# Minibinder substitutions against 3-methylmercaptopropionyl-CoA ligase

The target was 3-methylmercaptopropionyl-CoA ligase from Pseudomonadota, possibly a single domain of it.

Target sequence: MARQGVPCITQEDLSILDLTGNPVPPDGVTVGELAFRGNVVMKGYLKNPSATDEAFKNGWFLTGDLGVLHPDGYVEIKDRAKDIIISGGENISSLEVEEILYRHPAIREAAVVAAPDEKWGEIPLAVITFKEDMTATEAELTAFCRQHLAGFKVPKRYIFEELPKTSTGKIQKHILRKRAQAIIAGD

Starting minibinder: DPDPGEILLDKRRFVVRDEDGNKLIMVLTIYELKGKVYLNSIIYDYNGEEDDPLYSHTRFLGRVQ

Here is the predicted structure of the unmutated complex.
Amino acid sequence: MARQGVPCITQEDLSILDLTGNPVPPDGVTVGELAFRGNVVMKGYLKNPSATDEAFKNGWFLTGDLGVLHPDGYVEIKDRAKDIIISGGENISSLEVEEILYRHPAIREAAVVAAPDEKWGEIPLAVITFKEDMTATEAELTAFCRQHLAGFKVPKRYIFEELPKTSTGKIQKHILRKRAQAIIAGD
Amino acid sequence: DPDPGEILLDKRRFVVRDEDGNKLIMVLTIYELKGKVYLNSIIYDYNGEEDDPLYSHTRFLGRVQ
Repeated sequence: MARQGVPCITQEDLSILDLTGNPVPPDGVTVGELAFRGNVVMKGYLKNPSATDEAFKNGWFLTGDLGVLHPDGYVEIKDRAKDIIISGGENISSLEVEEILYRHPAIREAAVVAAPDEKWGEIPLAVITFKEDMTATEAELTAFCRQHLAGFKVPKRYIFEELPKTSTGKIQKHILRKRAQAIIAGD
Repeated sequence: DPDPGEILLDKRRFVVRDEDGNKLIMVLTIYELKGKVYLNSIIYDYNGEEDDPLYSHTRFLGRVQ
């Protein structure tokens, strides 16, 4: 499939919606949420909308991506801060949660990512590697985080394993997000 | 290509731009896994490699009826 630079993004399958579910004006400054309308196959899969309406507005599935529509018809993506988790409508800084986790004496490395959740939309999920000969339970880590974070920011799930890294040592969070989704789906 | 156990329901590619005007590729995928339906959004540099996305996230859409 060839990549295309065609300015037809706001047609039948993609729109940018304001908070009331209406298309934003093409003024290059009014921010909205990108929304996707699937093909008719979705009709048989989601006839009764999910328990949360936050992902669905006026027949469109909200993507969680923000953007503006320019007068020439192009969509500009306004990056959602990549370190933000949106849980139950609340913004959670994954970096803030990571900072608290790194204070725990048993933790060698930690990364916090968004995992998809039926109730909350997203939840904070921590992937943790312990120092040699040390460990902690989920309950202990949760109690530790509650001492330093508002309750809604405390990780709801934990995975204890090695963190994937690039050759330069950067933690590869996109791999962790996919792994987190697979583990939650497997529950 | 979907991971094992995933059923692809829809996939769309769009050209979008960043705040500096650079072209990006946005890929939206809807899939089912174990009775649950998800939307995955991935953003790549227009000339970037598919195994090195700039940003991604997944959103739960609902259960299969």

All structures and binding effects described here were computed, and none was measured.

## 1. Binder positions 9 and 45

The first mutant had valine in place of Leu9, which lay against the target's Met42 and Tyr45, and serine in place of Asp45, which had no consistent contact. Predicted binding was essentially unchanged, so the starting design remained the baseline. The shorter valine reached only Tyr45, suggesting that the Met42 contact was dispensable.

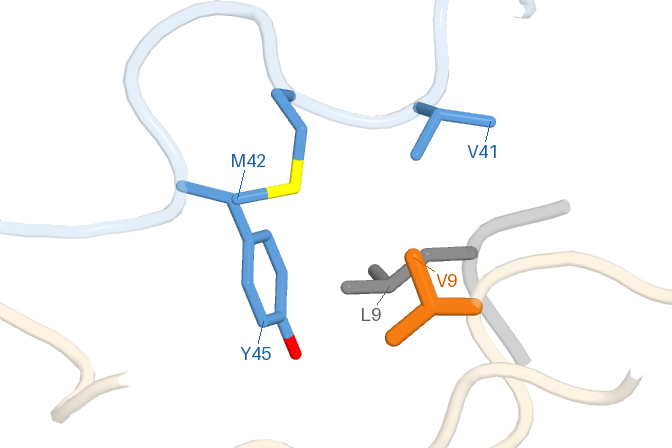
Valine in place of Leu9 near the target's Met42 and Tyr45, with the old side chain gray, the new one orange and target residues blue. In every panel, a dashed line is a polar contact in that particular model; a bond that most other predictions lack is treated as absent in the text.

## 2. Binder positions 10 and 58

Glutamate went in place of Asp10, which grazed the target's Phe36, Gly38 and Asn39, and isoleucine in place of Thr58, which rested on the target's Pro116. The pair was predicted to strengthen binding and became the baseline. Glu10 hydrogen-bonded to the Asn39 backbone, while Ile58 added contacts with the target's Arg177, Lys178 and Gln181. Longer reach and more nonpolar surface may each have helped, but their effects were not separated.

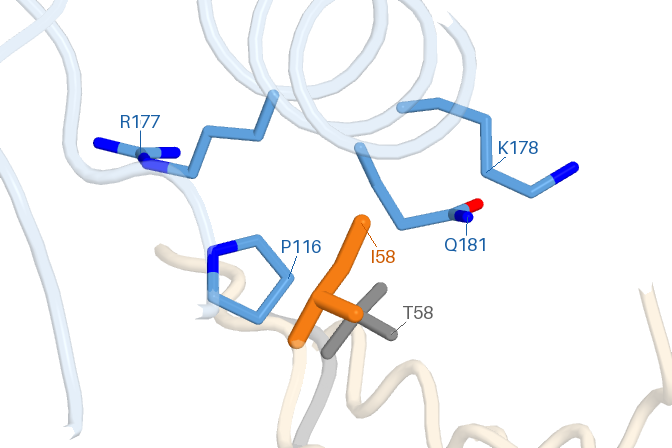
Isoleucine in place of Thr58, with the target's Pro116, Arg177, Lys178 and Gln181.

## 3. Binder positions 10 and 19

This mutant carried tyrosine in place of Glu10, which contacted the target's Gly38 and Asn39, and aspartate in place of Glu19, which sat near the like-charged target Glu76. It was predicted to weaken binding and was dropped. Tyr10 instead met the target's Phe36 and Arg37 backbone, while Asp19 only brushed Glu76. Losing the Asn39 hydrogen bond may have mattered, though either substitution could have been responsible.

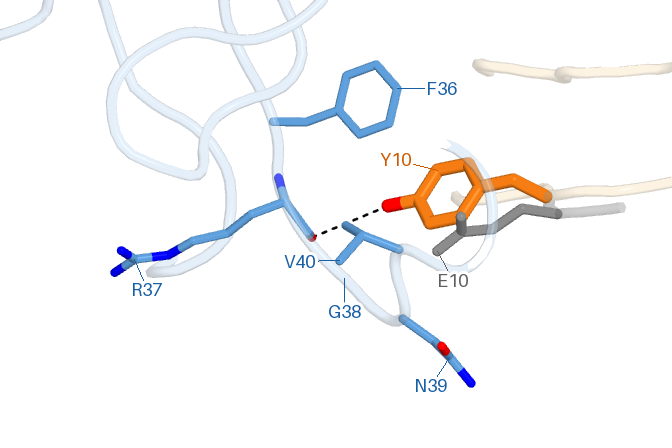
Tyrosine in place of Glu10, beside target residues Phe36 to Val40.

## 4. Binder positions 9 and 32

Methionine was tried in place of Leu9, with arginine in place of Glu32. Both old residues touched the target's Tyr45, the glutamate through a hydrogen bond. Predicted binding held level, and the baseline stayed. Met9 kept Tyr45 and reached the target's Val40, whereas Arg32 found no lasting partner. Position 9 appeared to accept nonpolar side chains of different sizes.

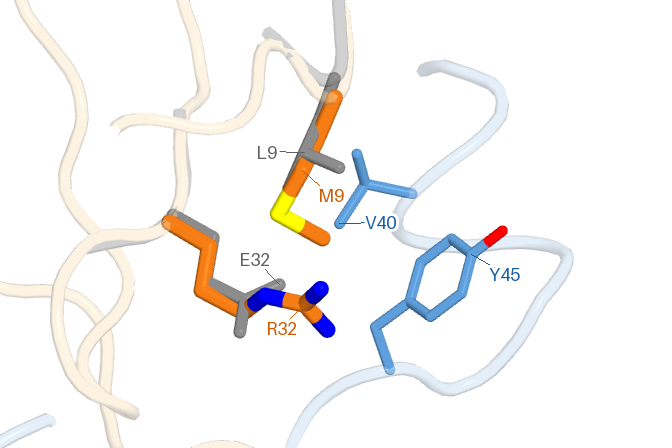
Methionine in place of Leu9 and arginine in place of Glu32, near the target's Val40 and Tyr45.

## 5. Binder position 31

Aspartate went in place of Tyr31, which lay against the target's Lys178 and Gln181 and hydrogen-bonded to the latter. This was predicted to weaken binding greatly and was discarded. The mutant could not be placed reliably on the target, leaving its contacts unknown. A short carboxylate probably could not replace the ring's broad surface, even near a lysine.

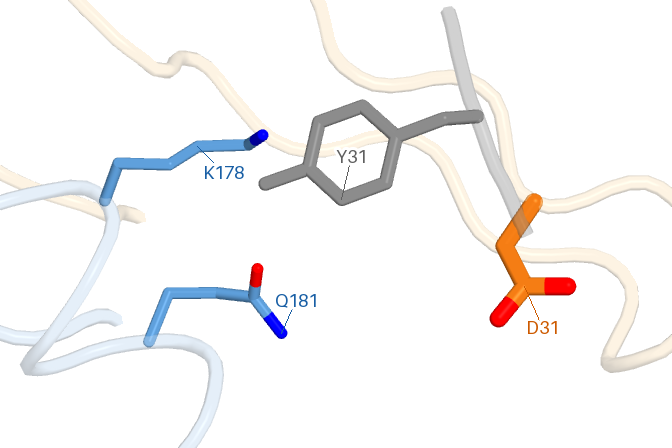
Aspartate in place of Tyr31, overlaid on the earlier design's pose beside the target's Lys178 and Gln181.

## 6. Binder position 63

Lysine was put in place of Arg63, which formed a salt bridge with the target's Glu118 and a backbone hydrogen bond with its Lys47. The predicted effect on binding was negligible, and arginine was retained. Lys63 preserved the salt bridge but not the backbone bond, so either positive side chain seemed adequate.

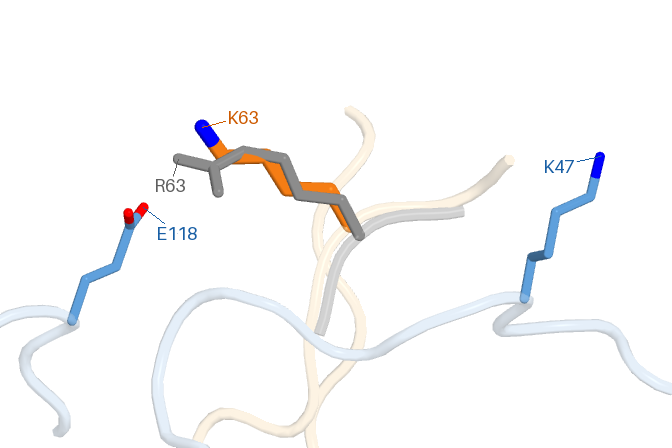
Lysine in place of Arg63, with the target's Lys47 and Glu118.

## 7. Binder position 56

The next mutant had tyrosine in place of Ser56, which touched the target's His174 and hydrogen-bonded to its Arg177. The substitution was predicted to strengthen binding and joined the baseline. Tyr56 kept a backbone hydrogen bond to Arg177 and lay against the target's Lys82, Lys173, His174 and Arg177. An aromatic ring likely suited this basic patch because it could cover the long side chains without adding positive charge.

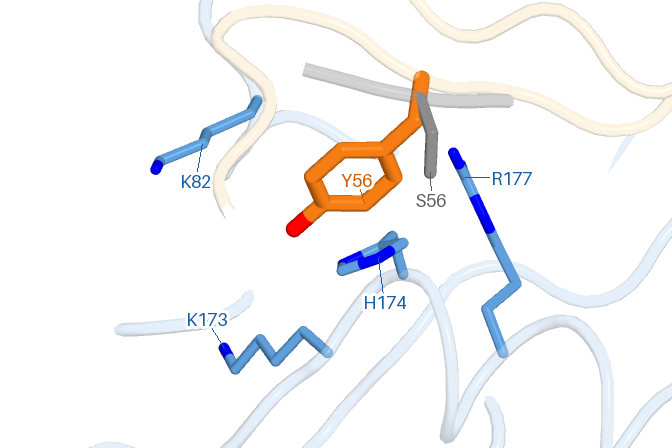
Tyrosine in place of Ser56, among the target's Lys82, Lys173, His174 and Arg177.

## 8. Binder position 14

Asparagine was tried in place of Phe14, which nestled against the target's Leu14 and Phe36. Binding was predicted to weaken sharply, so phenylalanine stayed. Asn14 still touched the leucine but lost Phe36. A small polar amide was probably a poor cover for this hydrophobic surface.

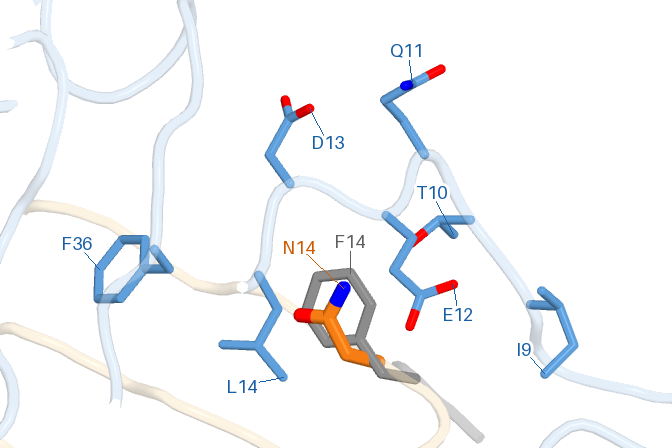
Asparagine in place of Phe14, near the target's Asp13, Leu14 and Phe36.

## 9. Binder position 39

Arginine went in place of Leu39, which rested on the target's Thr63. The mutant was predicted to weaken binding and was set aside. Arg39 gained a salt bridge to the target's Asp65 and a hydrogen bond to the Thr63 backbone, but the binder's His57 lost its own bond to that backbone. The new polar contacts may not have repaid the cost of burying a charge and displacing a neighbor.

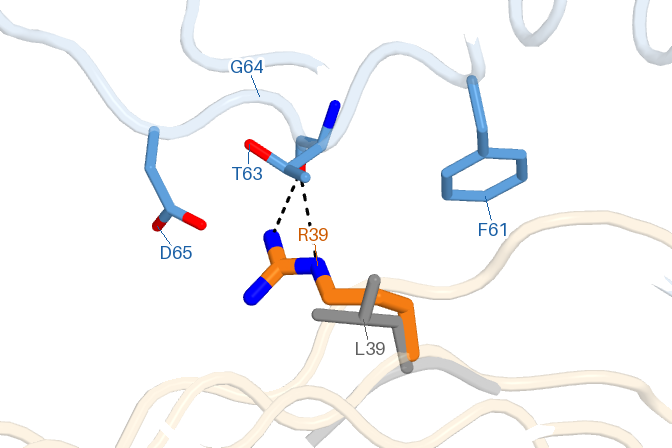
Arginine in place of Leu39, with the target's Thr63, Gly64 and Asp65.

## 10. Binder position 56

This mutant had lysine in place of Tyr56, whose ring contacted the target's Lys82, Lys173, His174 and Arg177. It was predicted to weaken binding severely, and tyrosine was kept. Lys56 retained only the His174 contact and the backbone bond to Arg177. Lost ring packing and repulsion from the basic patch probably both counted against it.

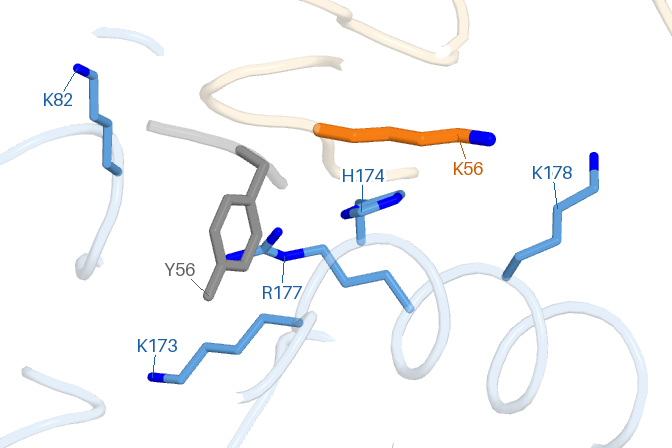
Lysine in place of Tyr56, with the target's Lys82, Lys173, His174 and Arg177.

## 11. Binder positions 57 and 58

Serine went in place of both His57 and Ile58. The histidine hydrogen-bonded to the target's Thr63 backbone and touched Gly64 and Asp65, while the isoleucine met the target's Pro116, Arg177, Lys178 and Gln181. The pair was predicted to weaken binding greatly and was not kept. Ser57 made only glancing contacts, and Ser58 held just Gln181, now with a hydrogen bond. The small side chains likely left gaps, though each one's share was unknown.

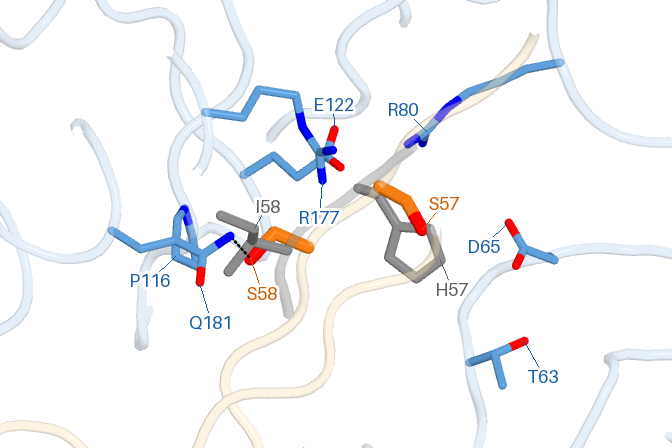
Serine in place of His57 and Ile58, near the target's Thr63, Asp65, Pro116, Arg177 and Gln181.

## 12. Binder position 41

Histidine was put in place of Ser41, which hydrogen-bonded to the target's Asp65. Predicted binding weakened steeply, and the baseline stood. His41 kept that bond and pressed against Asp65, but the binder's Tyr55 lost the target's Ile77, and its Tyr56 lost Lys82 and Lys173. The ring may have been too bulky for the space.

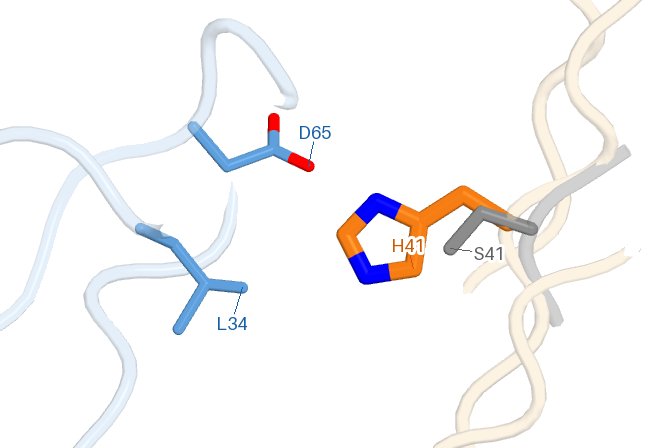
Histidine in place of Ser41, with the target's Leu34 and Asp65.

## 13. Binder positions 28 and 56

The mutant combined proline in place of Leu28, which touched the target's Phe36 and Thr63, with serine in place of Tyr56, which covered the basic patch. It was predicted to weaken binding drastically and was dropped. The binder shifted position, Pro28 kept only Phe36, and Ser56 skimmed the target's His174 and Arg177. Serine had already fared worse than tyrosine at position 56, and proline may also have distorted its strand.

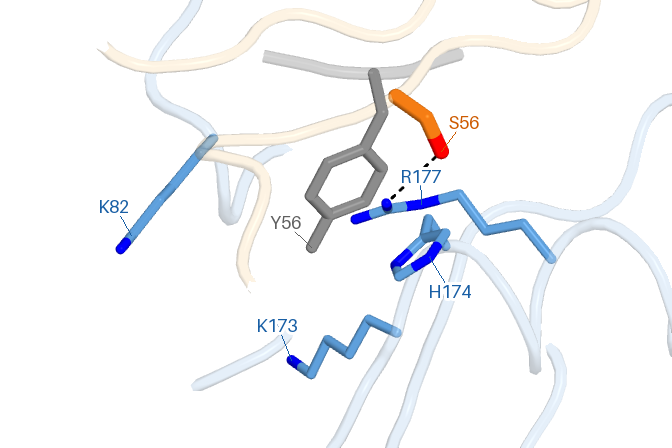
Serine in place of Tyr56, with the target's Lys82, Lys173, His174 and Arg177.

## 14. Binder positions 17 and 43

Asparagine went in place of Arg17, which touched the target's Tyr74 and paired backbone to backbone with Val75 and Ile77. Proline went in place of Ile43, which also contacted that Ile77. Together they were predicted to weaken binding by a wide margin, so neither was adopted. Asn17 preserved the arginine's contacts, while Pro43 lost hold of the target. Proline, lacking the backbone NH that strands use for pairing, was the likelier cause, although it was not tested alone.

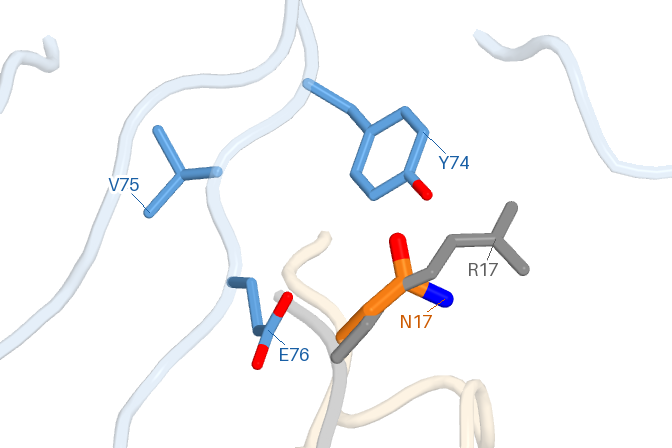
Asparagine in place of Arg17, beside the target's Tyr74, Val75 and Glu76.

## 15. Binder positions 33 and 65

Methionine was tried in place of Leu33, which lay on the target's Ala182 and Ala185, and asparagine in place of Gln65, which shared a backbone hydrogen bond with the target's Tyr45. Binding was predicted to stay about the same, leaving the baseline unchanged. Met33 covered the same alanines, and Asn65 added hydrogen bonds to the target backbone at Gly44, Leu46 and Lys47. At an exposed chain end, such bonds may merely have replaced bonds to water.

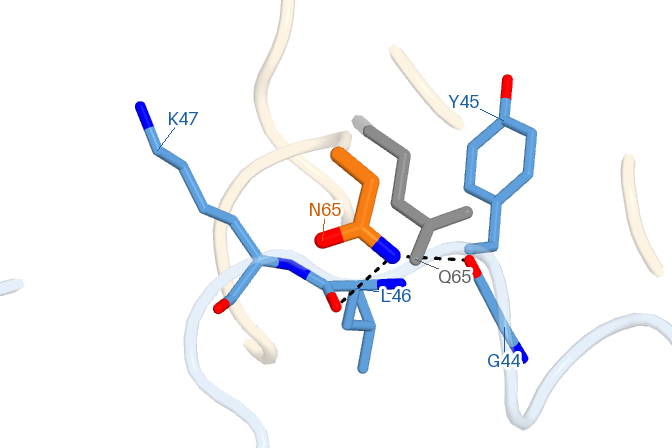
Asparagine in place of Gln65, along target residues Gly44 to Lys47.

## 16. Binder position 37

Proline was put in place of Val37, a strand residue touching the target's Tyr45 and Leu46. This was predicted to weaken binding greatly, and valine stayed. Pro37 kept only Tyr45, and the binder's Tyr31, Tyr55 and His57 also lost contacts. Such scattered losses suggested that proline had disturbed the binder's sheet.

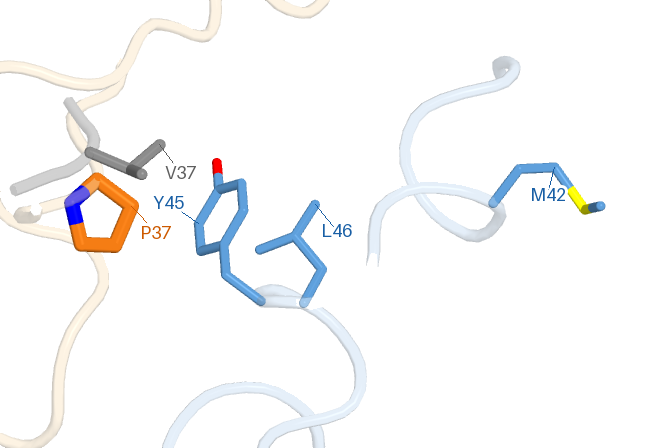
Proline in place of Val37, near the target's Met42, Tyr45 and Leu46.

## 17. Binder position 59

Lysine went in place of Arg59, which formed a salt bridge with the target's Glu33, leaned on its Leu62 and hydrogen-bonded to that leucine's backbone. The mutant was predicted to strengthen binding and became the baseline. Lys59 kept both polar interactions but no longer leaned on Leu62. The contacts did not explain the gain.

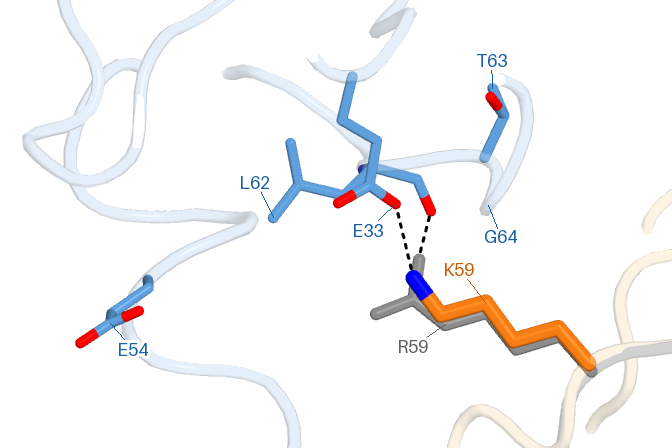
Lysine in place of Arg59, with the target's Glu33 and Leu62.

## 18. Binder positions 15 and 19

Leucine went in place of both Val15 and Glu19, which grazed the target's Gln11 and Glu76, respectively. The pair was predicted to weaken binding and was not carried forward. Leu15 brushed the target's Pro7, and Leu19 its Glu76, Ile77 and Asp79. Neither packed firmly, and these faint contacts left the loss unexplained.

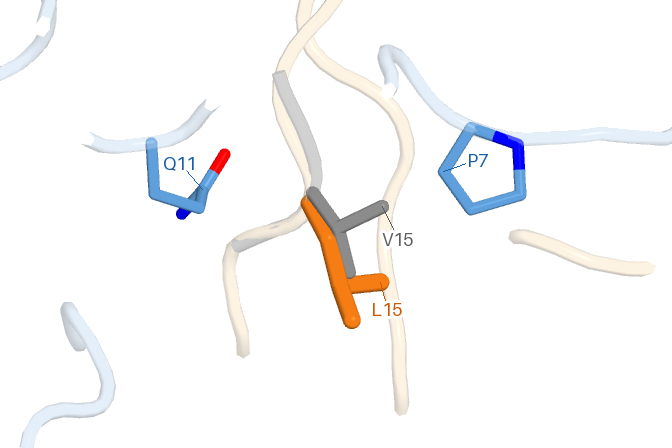
Leucine in place of Val15, near the target's Pro7 and Gln11.

## The resulting design and what the target favors

The best design was mutant 17, which carried Glu10, Tyr56, Ile58 and Lys59. It was predicted to bind far more strongly than the starting design, with a confidently modelled interface.

Final minibinder: DPDPGEILLEKRRFVVRDEDGNKLIMVLTIYELKGKVYLNSIIYDYNGEEDDPLYYHIKFLGRVQ

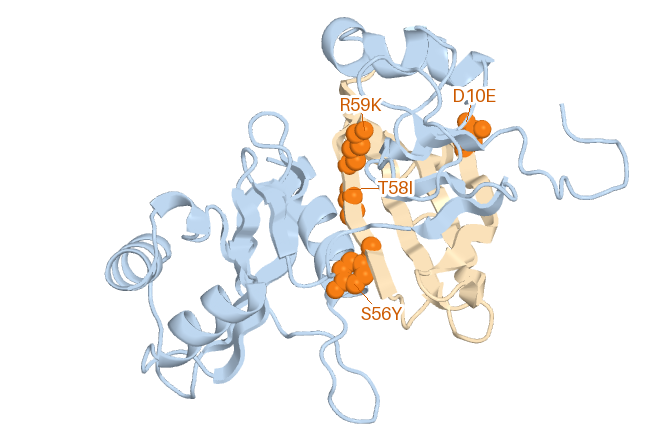
The final complex, with the target pale blue, the binder pale orange and side chains that differ from the start as orange spheres.

The predictions favored aromatic side chains at three binder positions: Phe14 on the target's Leu14 and Phe36, Tyr31 against its Lys178 and Gln181, and Tyr56 in the basic patch around its Arg177. Near the target's Thr63 and Asp65, they preferred nonpolar leucine at binder position 39 and small, polar serine at 41. Lysine was favored at 59, opposite the target's Glu33. The binder's Glu10, His57 and Ile58 also looked worth keeping, as did Leu28 and Ile43, though all were varied only alongside other substitutions.

Binder positions 9 and 33 tolerated other nonpolar residues, and 63 took either positive side chain. The predictions argued against proline in the binder's strands, positive charge at 39 or 56, bulk at 41, and short polar replacements for the three aromatics. Extra hydrogen bonds or salt bridges alone did not ensure stronger predicted binding.